# Mutating a minibinder against a four-helix bundle protein

The starting design is a 73-residue minibinder, two helices joined by a loop. Its target is a four-helix bundle protein from Verrucomicrobiota, possibly one domain of a longer chain.

Target: MVENRYKVKSLKRYNVQSSGNQPQQAKRFQTFEDLEVYQVAREFRKAMYAVSRRLPDFERFELASQIRRAAVSLTNNIAEGHGRFHYPDQIKFLLQARGSLEELIDDLNVCLDENYLPAVEIEPLKQLGWRALNVVNGYGRFLREKKAGKVSALREGESASAFEQDDDPFADRTL

Starting design: MKFTIEQLFEIIGKLQKKVDKLRAKKNYLIVEPGKSDDDPETIKLQKKIAFVKSIRAYFRKQLRKALKEQAEQ

Structure prediction before any mutation:
Amino acid sequence: MVENRYKVKSLKRYNVQSSGNQPQQAKRFQTFEDLEVYQVAREFRKAMYAVSRRLPDFERFELASQIRRAAVSLTNNIAEGHGRFHYPDQIKFLLQARGSLEELIDDLNVCLDENYLPAVEIEPLKQLGWRALNVVNGYGRFLREKKAGKVSALREGESASAFEQDDDPFADRTL
Amino acid sequence: MKFTIEQLFEIIGKLQKKVDKLRAKKNYLIVEPGKSDDDPETIKLQKKIAFVKSIRAYFRKQLRKALKEQAEQ
Repeated sequence: MVENRYKVKSLKRYNVQSSGNQPQQAKRFQTFEDLEVYQVAREFRKAMYAVSRRLPDFERFELASQIRRAAVSLTNNIAEGHGRFHYPDQIKFLLQARGSLEELIDDLNVCLDENYLPAVEIEPLKQLGWRALNVVNGYGRFLREKKAGKVSALREGESASAFEQDDDPFADRTL
Repeated sequence: MKFTIEQLFEIIGKLQKKVDKLRAKKNYLIVEPGKSDDDPETIKLQKKIAFVKSIRAYFRKQLRKALKEQAEQ
């Protein structure tokens, strides 16, 4: 079902409430900061930054630096993807963010193996990372559905078989 | 055969760049219509990425050991 937008383009700045009979609601620009995927990734980024500051000094330019780079990349790619017009571009950036997220989770394994942090601290951090990964995968499925719907609308009357064979790179994964 | 700390940083940096390039190529393929994780080219890239990452992990362990020994002197 295609939404009908005869009167107003979907510009957030000009979104006017449909009638005076509806309850008043606070108007706010929706940004990437409103995305659940961004919020959980940002929470994980903050936690991993704290981890990076607890590493021994000899790791400052190796593991700690790598953690900070991956943590920034995680949230930057989610924000960049949200700014893209085309769904394939949005998915590409989300896949890059997912790679950084998986790298950060493995960095926690290195911290455990090298005894930089105790297991009692590592486990909750990994749970936070896995929660973020699940949210990333859910957002990816949403974007993939939107891409498939857009393609179907553009190719009216064609068989749907091309979309039935797509593999889902965001399938629910248990580590 | 033993690498210096400077050599280990250089080797790891080159391996990281290779991983980044391969990952970008894989992600480009995955977003194309009709492509998936099951596509033979995607699987080949996944395996190559894993291999290069394993080599990088070996050298990162060597670097970590060398840095720890240096810090203890």

The binder's first helix rests on target Ile91, Lys92 and Leu95, its loop lies near the target's tail, and its second helix meets target Phe58, Glu59, Glu62 and Glu114. Every structure and binding effect here comes from computation, not measurement.

Each mutant is made from the working design, the best so far, and compared with it. Mutated residues always belong to the binder, and their contact partners to the target.

## 1. Gln16, Arg56 and Arg60

Gln16 to Met and Arg56 to Ala replace residues that graze target Arg69 and Glu103, respectively, while Arg60 to Met replaces a salt-bridge partner of Glu62. Predicted affinity falls sharply, and the mutant has no reliable placement. Removing two positive charges beside acidic residues is a plausible cause.

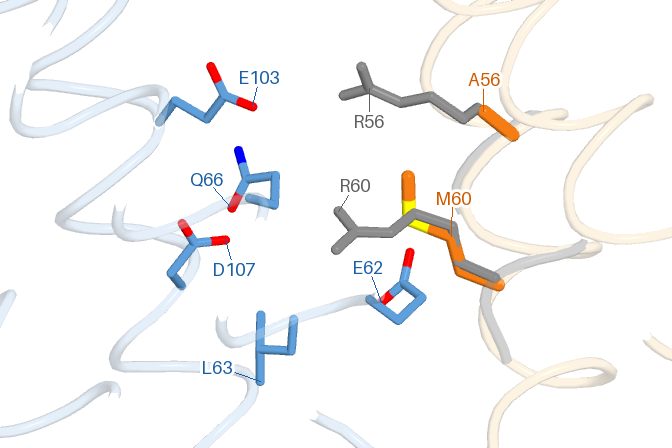
Arg60 to Met and Arg56 to Ala near target Glu62 and Glu103, with old side chains gray, new ones orange and target residues blue. These views use one predicted model apiece and draw its polar contacts as dashes; the discussion ignores those that don't recur across predictions.

## 2. Ile30, Val31, Ser36 and Asp37

The mutations are Ile30 to Met, Val31 to Ala, Ser36 to Thr and Asp37 to Gly. Ile30 touches target Leu95 and Pro169; Val31 touches Ile91 and Lys92, with a backbone hydrogen bond to Lys147. Ser36 meets Asp167, and Asp37 meets Pro169 and pairs with Arg173. The result is a predicted loss, with an uncertain pose. Altered hydrophobic packing and the missing carboxylate could both contribute.

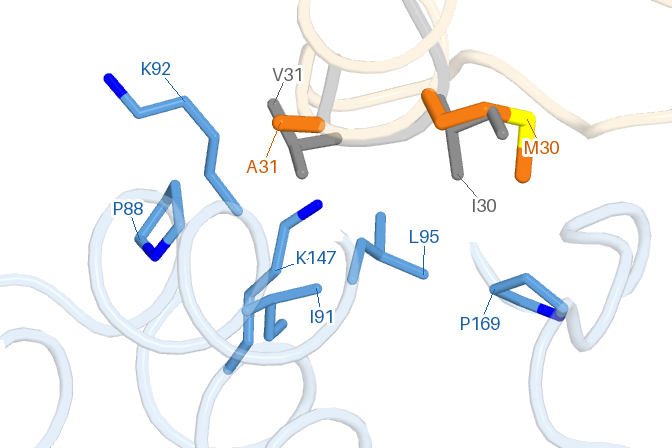
Val31 to Ala and Ile30 to Met, with target Ile91, Lys92 and Leu95.

## 3. Lys35 and Asp37

Lys35 to Arg changes a loop residue brushing target Asp166 and Asp167, and Asp37 to Tyr changes the partner of Arg173. Predicted binding is greatly reduced, and no convincing complex forms. Arginine preserves lysine's charge, so suspicion falls on tyrosine, which cannot make aspartate's salt bridge.

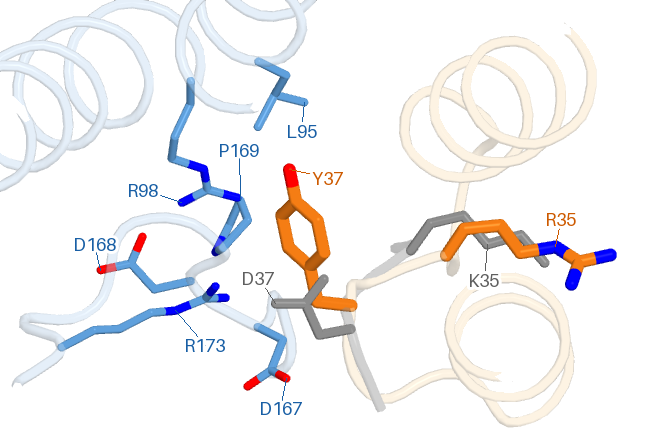
Asp37 to Tyr and Lys35 to Arg, with target Asp167, Pro169 and Arg173.

## 4. Asn27 and Glu32

Asn27, which lies against target Leu95, changes to Gln, and Glu32, with no stable partner, to Asp. The pair is predicted to be very harmful, leaving the pose unresolved. Glutamine may fit poorly, or aspartate may weaken the helix.

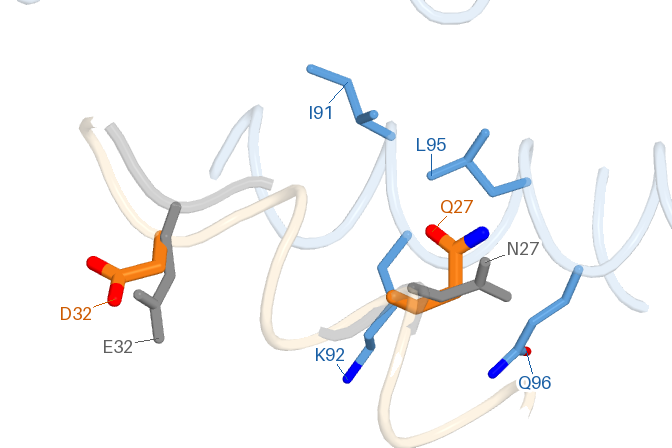
Asn27 to Gln and Glu32 to Asp, with target Lys92 and Leu95.

## 5. Asn27, Asp38, Arg56 and Arg64

This mutant combines Asn27 to Gly, Asp38 to Glu, Arg56 to Met and Arg64 to His. Asn27 touches target Leu95, Asp38 sits near the like-charged Asp167, and Arg56 grazes Glu103. Arg64 pairs with Glu59 and touches Glu114. A large predicted loss follows, without a dependable pose. Histidine, shorter and mostly neutral, probably substitutes poorly for arginine, though the other mutations may share the blame.

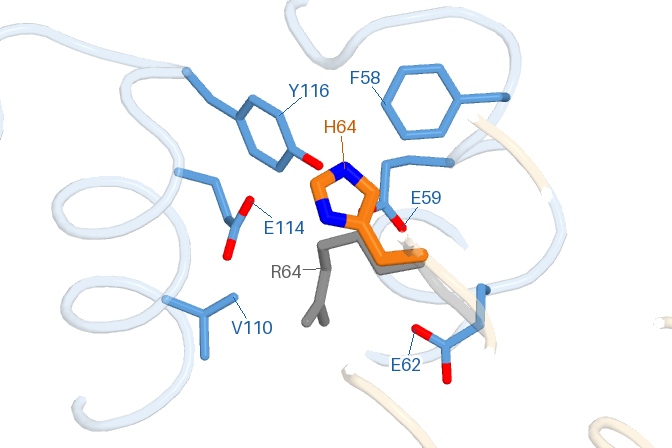
Arg64 to His, with target Glu59 and Glu114.

## 6. Gln16, Glu32 and Arg64

Gln16 to Phe and Glu32 to Asp alter residues with little or no target contact, and Arg64 to Gly alters the partner of Glu59. Predicted affinity falls steeply, and the binding mode is unclear. Glycine cannot form the salt bridge and may also loosen the second helix.

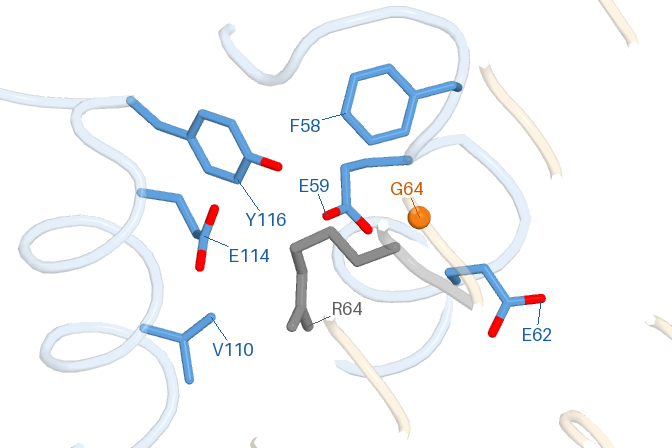
Arg64 to Gly, with target Glu59 and Glu114.

## 7. Glu32 and Leu67

Glu32 to Gln affects no steady contact, while Leu67 to Ile reshapes a side chain resting on target Phe58. Together they are predicted to diminish binding severely, with no trustworthy pose. Isoleucine branches nearer the backbone and may meet the ring less well, although the lost charge could also matter.

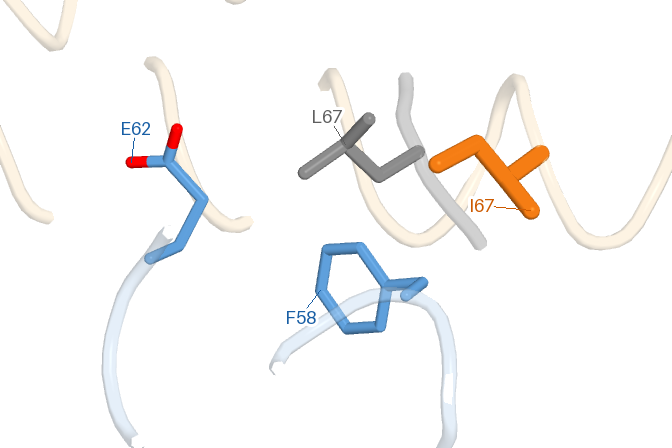
Leu67 to Ile, with target Phe58 and Glu62.

## 8. Asp20, Asn27 and Val31

Asp20, with no lasting contact, changes to Ala. Asn27 to Asp and Val31 to Ala alter the contacts with target Leu95, Ile91 and Lys92. The predicted loss is large and the placement doubtful. A charge beside leucine and a smaller hydrophobic side chain could both weaken this patch.

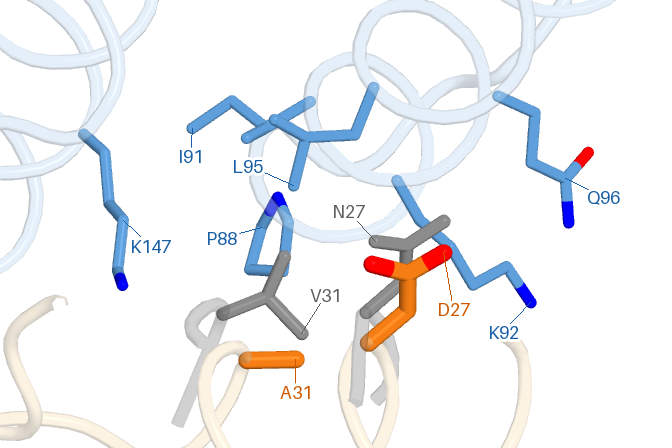
Val31 to Ala and Asn27 to Asp, with target Ile91, Lys92 and Leu95.

## 9. Asn27, Val31, Glu32 and Leu67

Asn27 to Ser and Val31 to Ile revisit the patch around target Ile91 and Leu95. They come with Glu32 to Lys, at a position with no partner, and Leu67 to Ser, against Phe58. Predicted binding is much reduced, with no settled pose. Both ends of the interface change at once, and small, polar serine seems a poor match for phenylalanine.

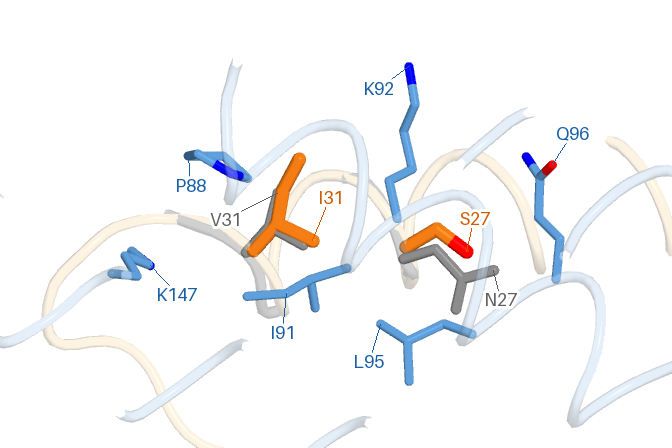
Val31 to Ile and Asn27 to Ser, with target Ile91, Lys92 and Leu95.

## 10. Ile30, Lys68 and Ala71

Ile30 to Arg changes the contact with target Leu95 and Pro169. Lys68 to Ile and Ala71 to Leu change residues touching Phe58, the alanine only lightly. The set is predicted to be strongly harmful, and no credible pose emerges. Arginine may suit the hydrophobic patch badly, and leucine may crowd Phe58.

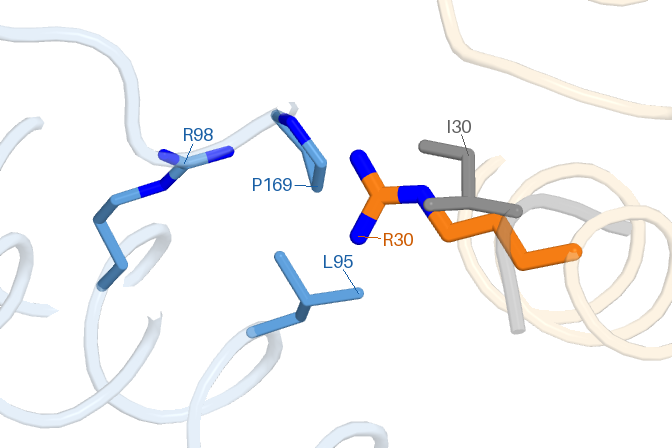
Ile30 to Arg, with target Leu95, Arg98 and Pro169.

## 11. Arg60 and Arg64

Arg60 to Leu and Arg64 to Gln replace the salt-bridge partners of target Glu62 and Glu59. Predicted affinity drops a long way, and the binder cannot be placed reliably. With only these two positions changed, this is the clearest hint yet that the acidic patch needs positive charge.

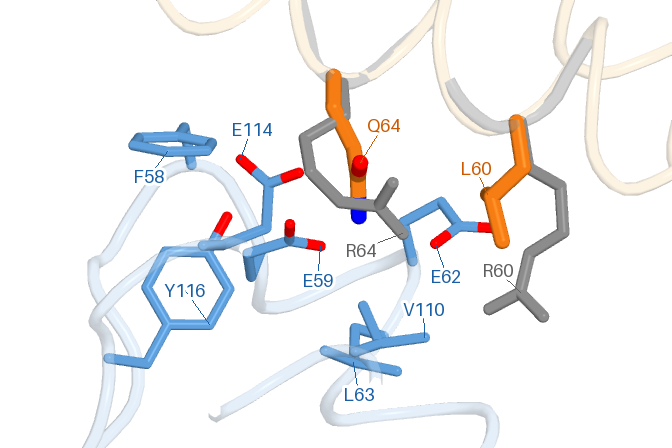
Arg64 to Gln and Arg60 to Leu, with target Glu59, Glu62 and Glu114.

## 12. Ile12 and Asp38

Ile12, without a steady partner, changes to Val, and Asp38, close to target Asp167, to Glu. This is a predicted gain, and the mutant becomes the working design. Val12 grazes Glu62, while Glu38 has no persistent contact. Relief of repulsion from Asp167 may help, though neither mutation is tested alone.

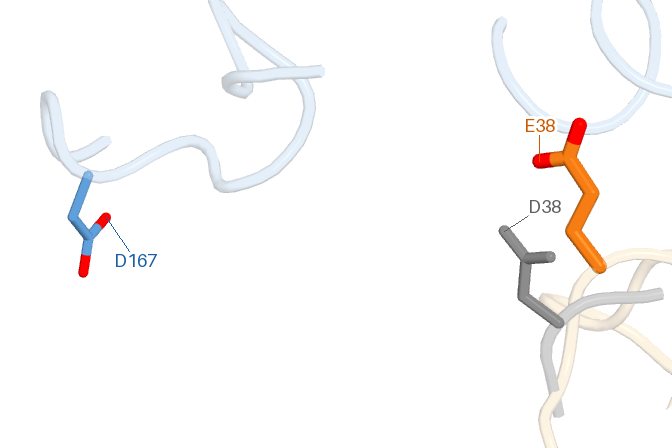
Asp38 to Glu, with target Asp167.

## 13. Asn27, Ile30 and Val31

Asn27 to Asp and Ile30 to Lys change two residues lying on target Leu95, and Val31 to Ala changes the one against Ile91 and Lys92. Predicted binding is sharply reduced, and the pose is undetermined. Two new charges and a smaller side chain probably leave this hydrophobic surface poorly covered.

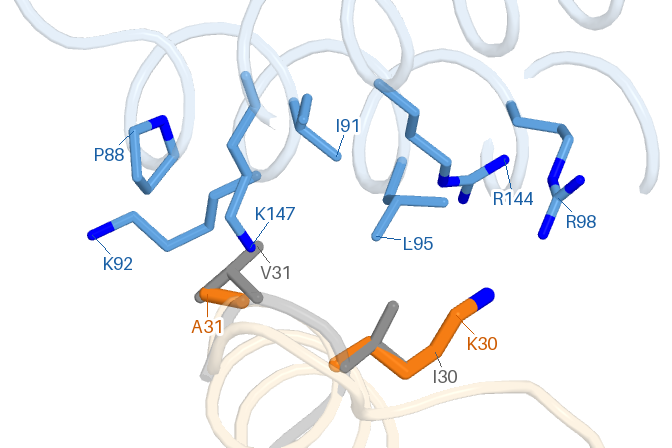
Val31 to Ala and Ile30 to Lys, with target Ile91, Leu95 and Arg98.

## 14. Val12, Arg23, Leu63 and Arg64

The mutations are Val12 to Ala, Arg23 to Lys, Leu63 to Val and Arg64 to Thr. Val12 brushes target Glu62, Arg23 brushes Gly99 and Glu103, Leu63 rests on Glu62, and Arg64 pairs with Glu59. The mutant shows a heavy predicted loss and no reliable pose. Threonine lacks arginine's charge, and the two new β-branched residues may destabilize the helix.

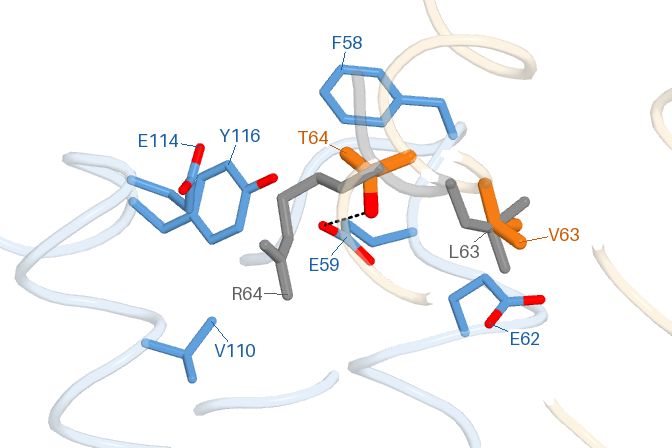
Arg64 to Thr and Leu63 to Val, with target Glu59, Glu62 and Glu114.

## 15. Lys35, Ser36 and Ala50

Lys35 to Tyr and Ser36 to Thr lie in the loop, and Ala50 to Asn in the second helix. None of the old residues has a steady contact in the working design. The trio is predicted to boost binding greatly, and all three are kept. Tyr35 makes a backbone hydrogen bond to target Arg144, Thr36 grazes that arginine, and Asn50 has no partner. Binder Asp37 also gains a salt bridge with target Arg98, suggesting that the loop sits more favorably.

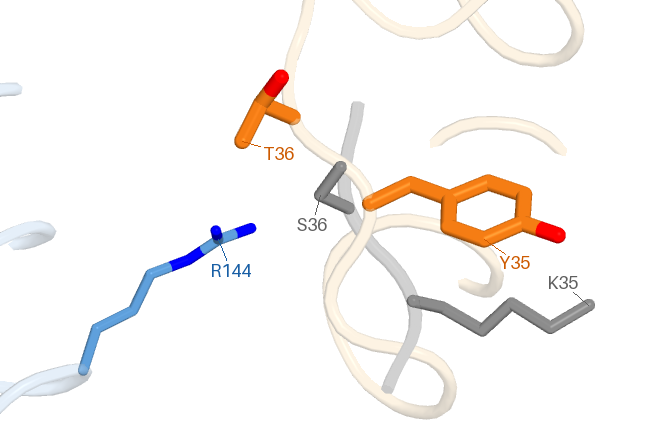
Lys35 to Tyr and Ser36 to Thr, with target Arg144.

## 16. Lys17, Pro33, Leu45 and Ala66

Lys17 to Ala, Pro33 to Lys, Leu45 to Tyr and Ala66 to Leu all involve residues without stable target contacts. Predicted affinity rises, making this the working design. The new residues lack partners too, but binder Arg56 gains a salt bridge with target Glu103. The effect may be indirect, as the contacts do not show which mutation matters.

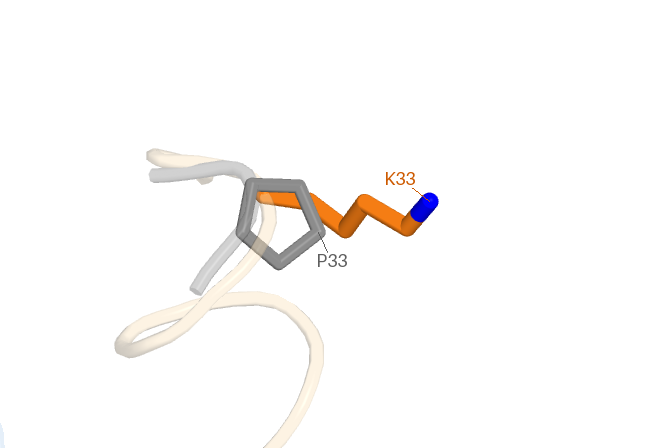
Pro33 to Lys, with no target residue close enough to draw.

## 17. Phe9, Thr36, Arg60 and Arg64

This mutant carries Phe9 to Asn, Thr36 to Tyr, Arg60 to Leu and Arg64 to Phe. Phe9 lies on target Phe61 and Glu62, and Thr36 now has no steady partner. Arg60 pairs with Glu62 and Asp107, and Arg64 with Glu59 and Glu114. The combination is predicted to be very harmful, and the pose becomes uncertain. Losing the aromatic contact and both charges is the likely reason.

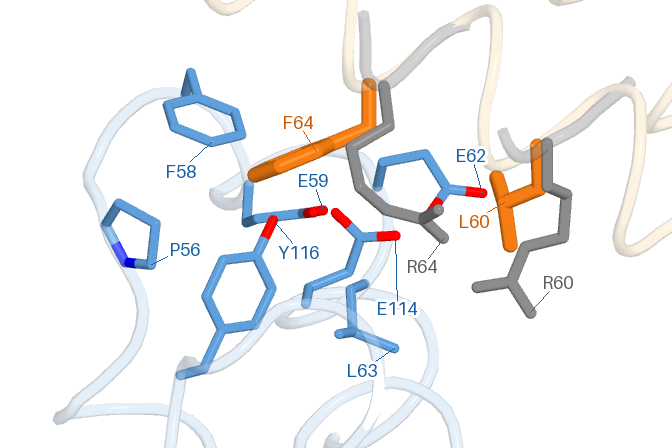
Arg64 to Phe and Arg60 to Leu, with target Glu59, Glu62 and Glu114.

## What this target favors

The best design is mutant 16, which also carries the mutations of mutants 12 and 15. Its modelled interface is confident, and its predicted binding is far better than at the start.

Final design: MKFTIEQLFEIVGKLQAKVDKLRAKKNYLIVEKGYTDEDPETIKYQKKINFVKSIRAYFRKQLRKLLKEQAEQ

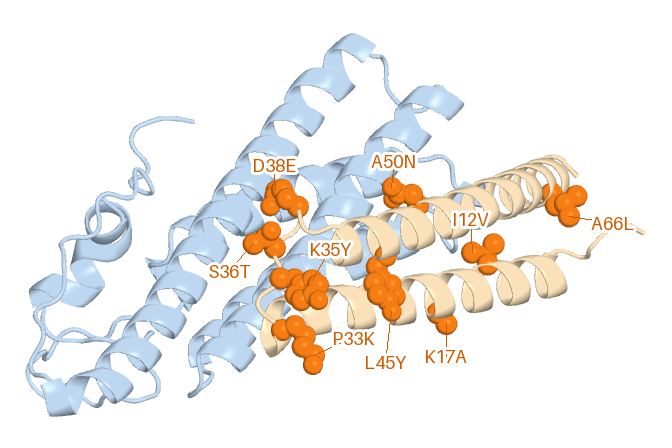
The final complex, with the target pale blue, the binder pale orange and the side chains that differ from the start as orange spheres.

Since mutations always come in groups, single-position preferences are inferences. The predictions favor long, positive side chains along the target's acidic surface: binder Arg23 and Arg56 for Glu103, Arg60 for Glu62 and Asp107, and Arg64 for Glu59 and Glu114. Binder Asp37 supplies a negative charge for target Arg98.

They also favor keeping the packing on either side. Neutral Asn27 and hydrophobic Ile30 cover target Leu95, while compact Val31 fits against Pro88, Ile91 and Lys92 and keeps the backbone hydrogen bond to Lys147. Binder Phe9 meets target Phe61, Leu63 rests on Glu62, and Leu67, Lys68 and small Ala71 surround Phe58.

The predicted gains come from changing the loop and positions with little direct contact. The predictions argue against neutralizing the interface arginines or Asp37, placing charges against target Leu95, or reshaping binder Val31 and Leu67, even conservatively.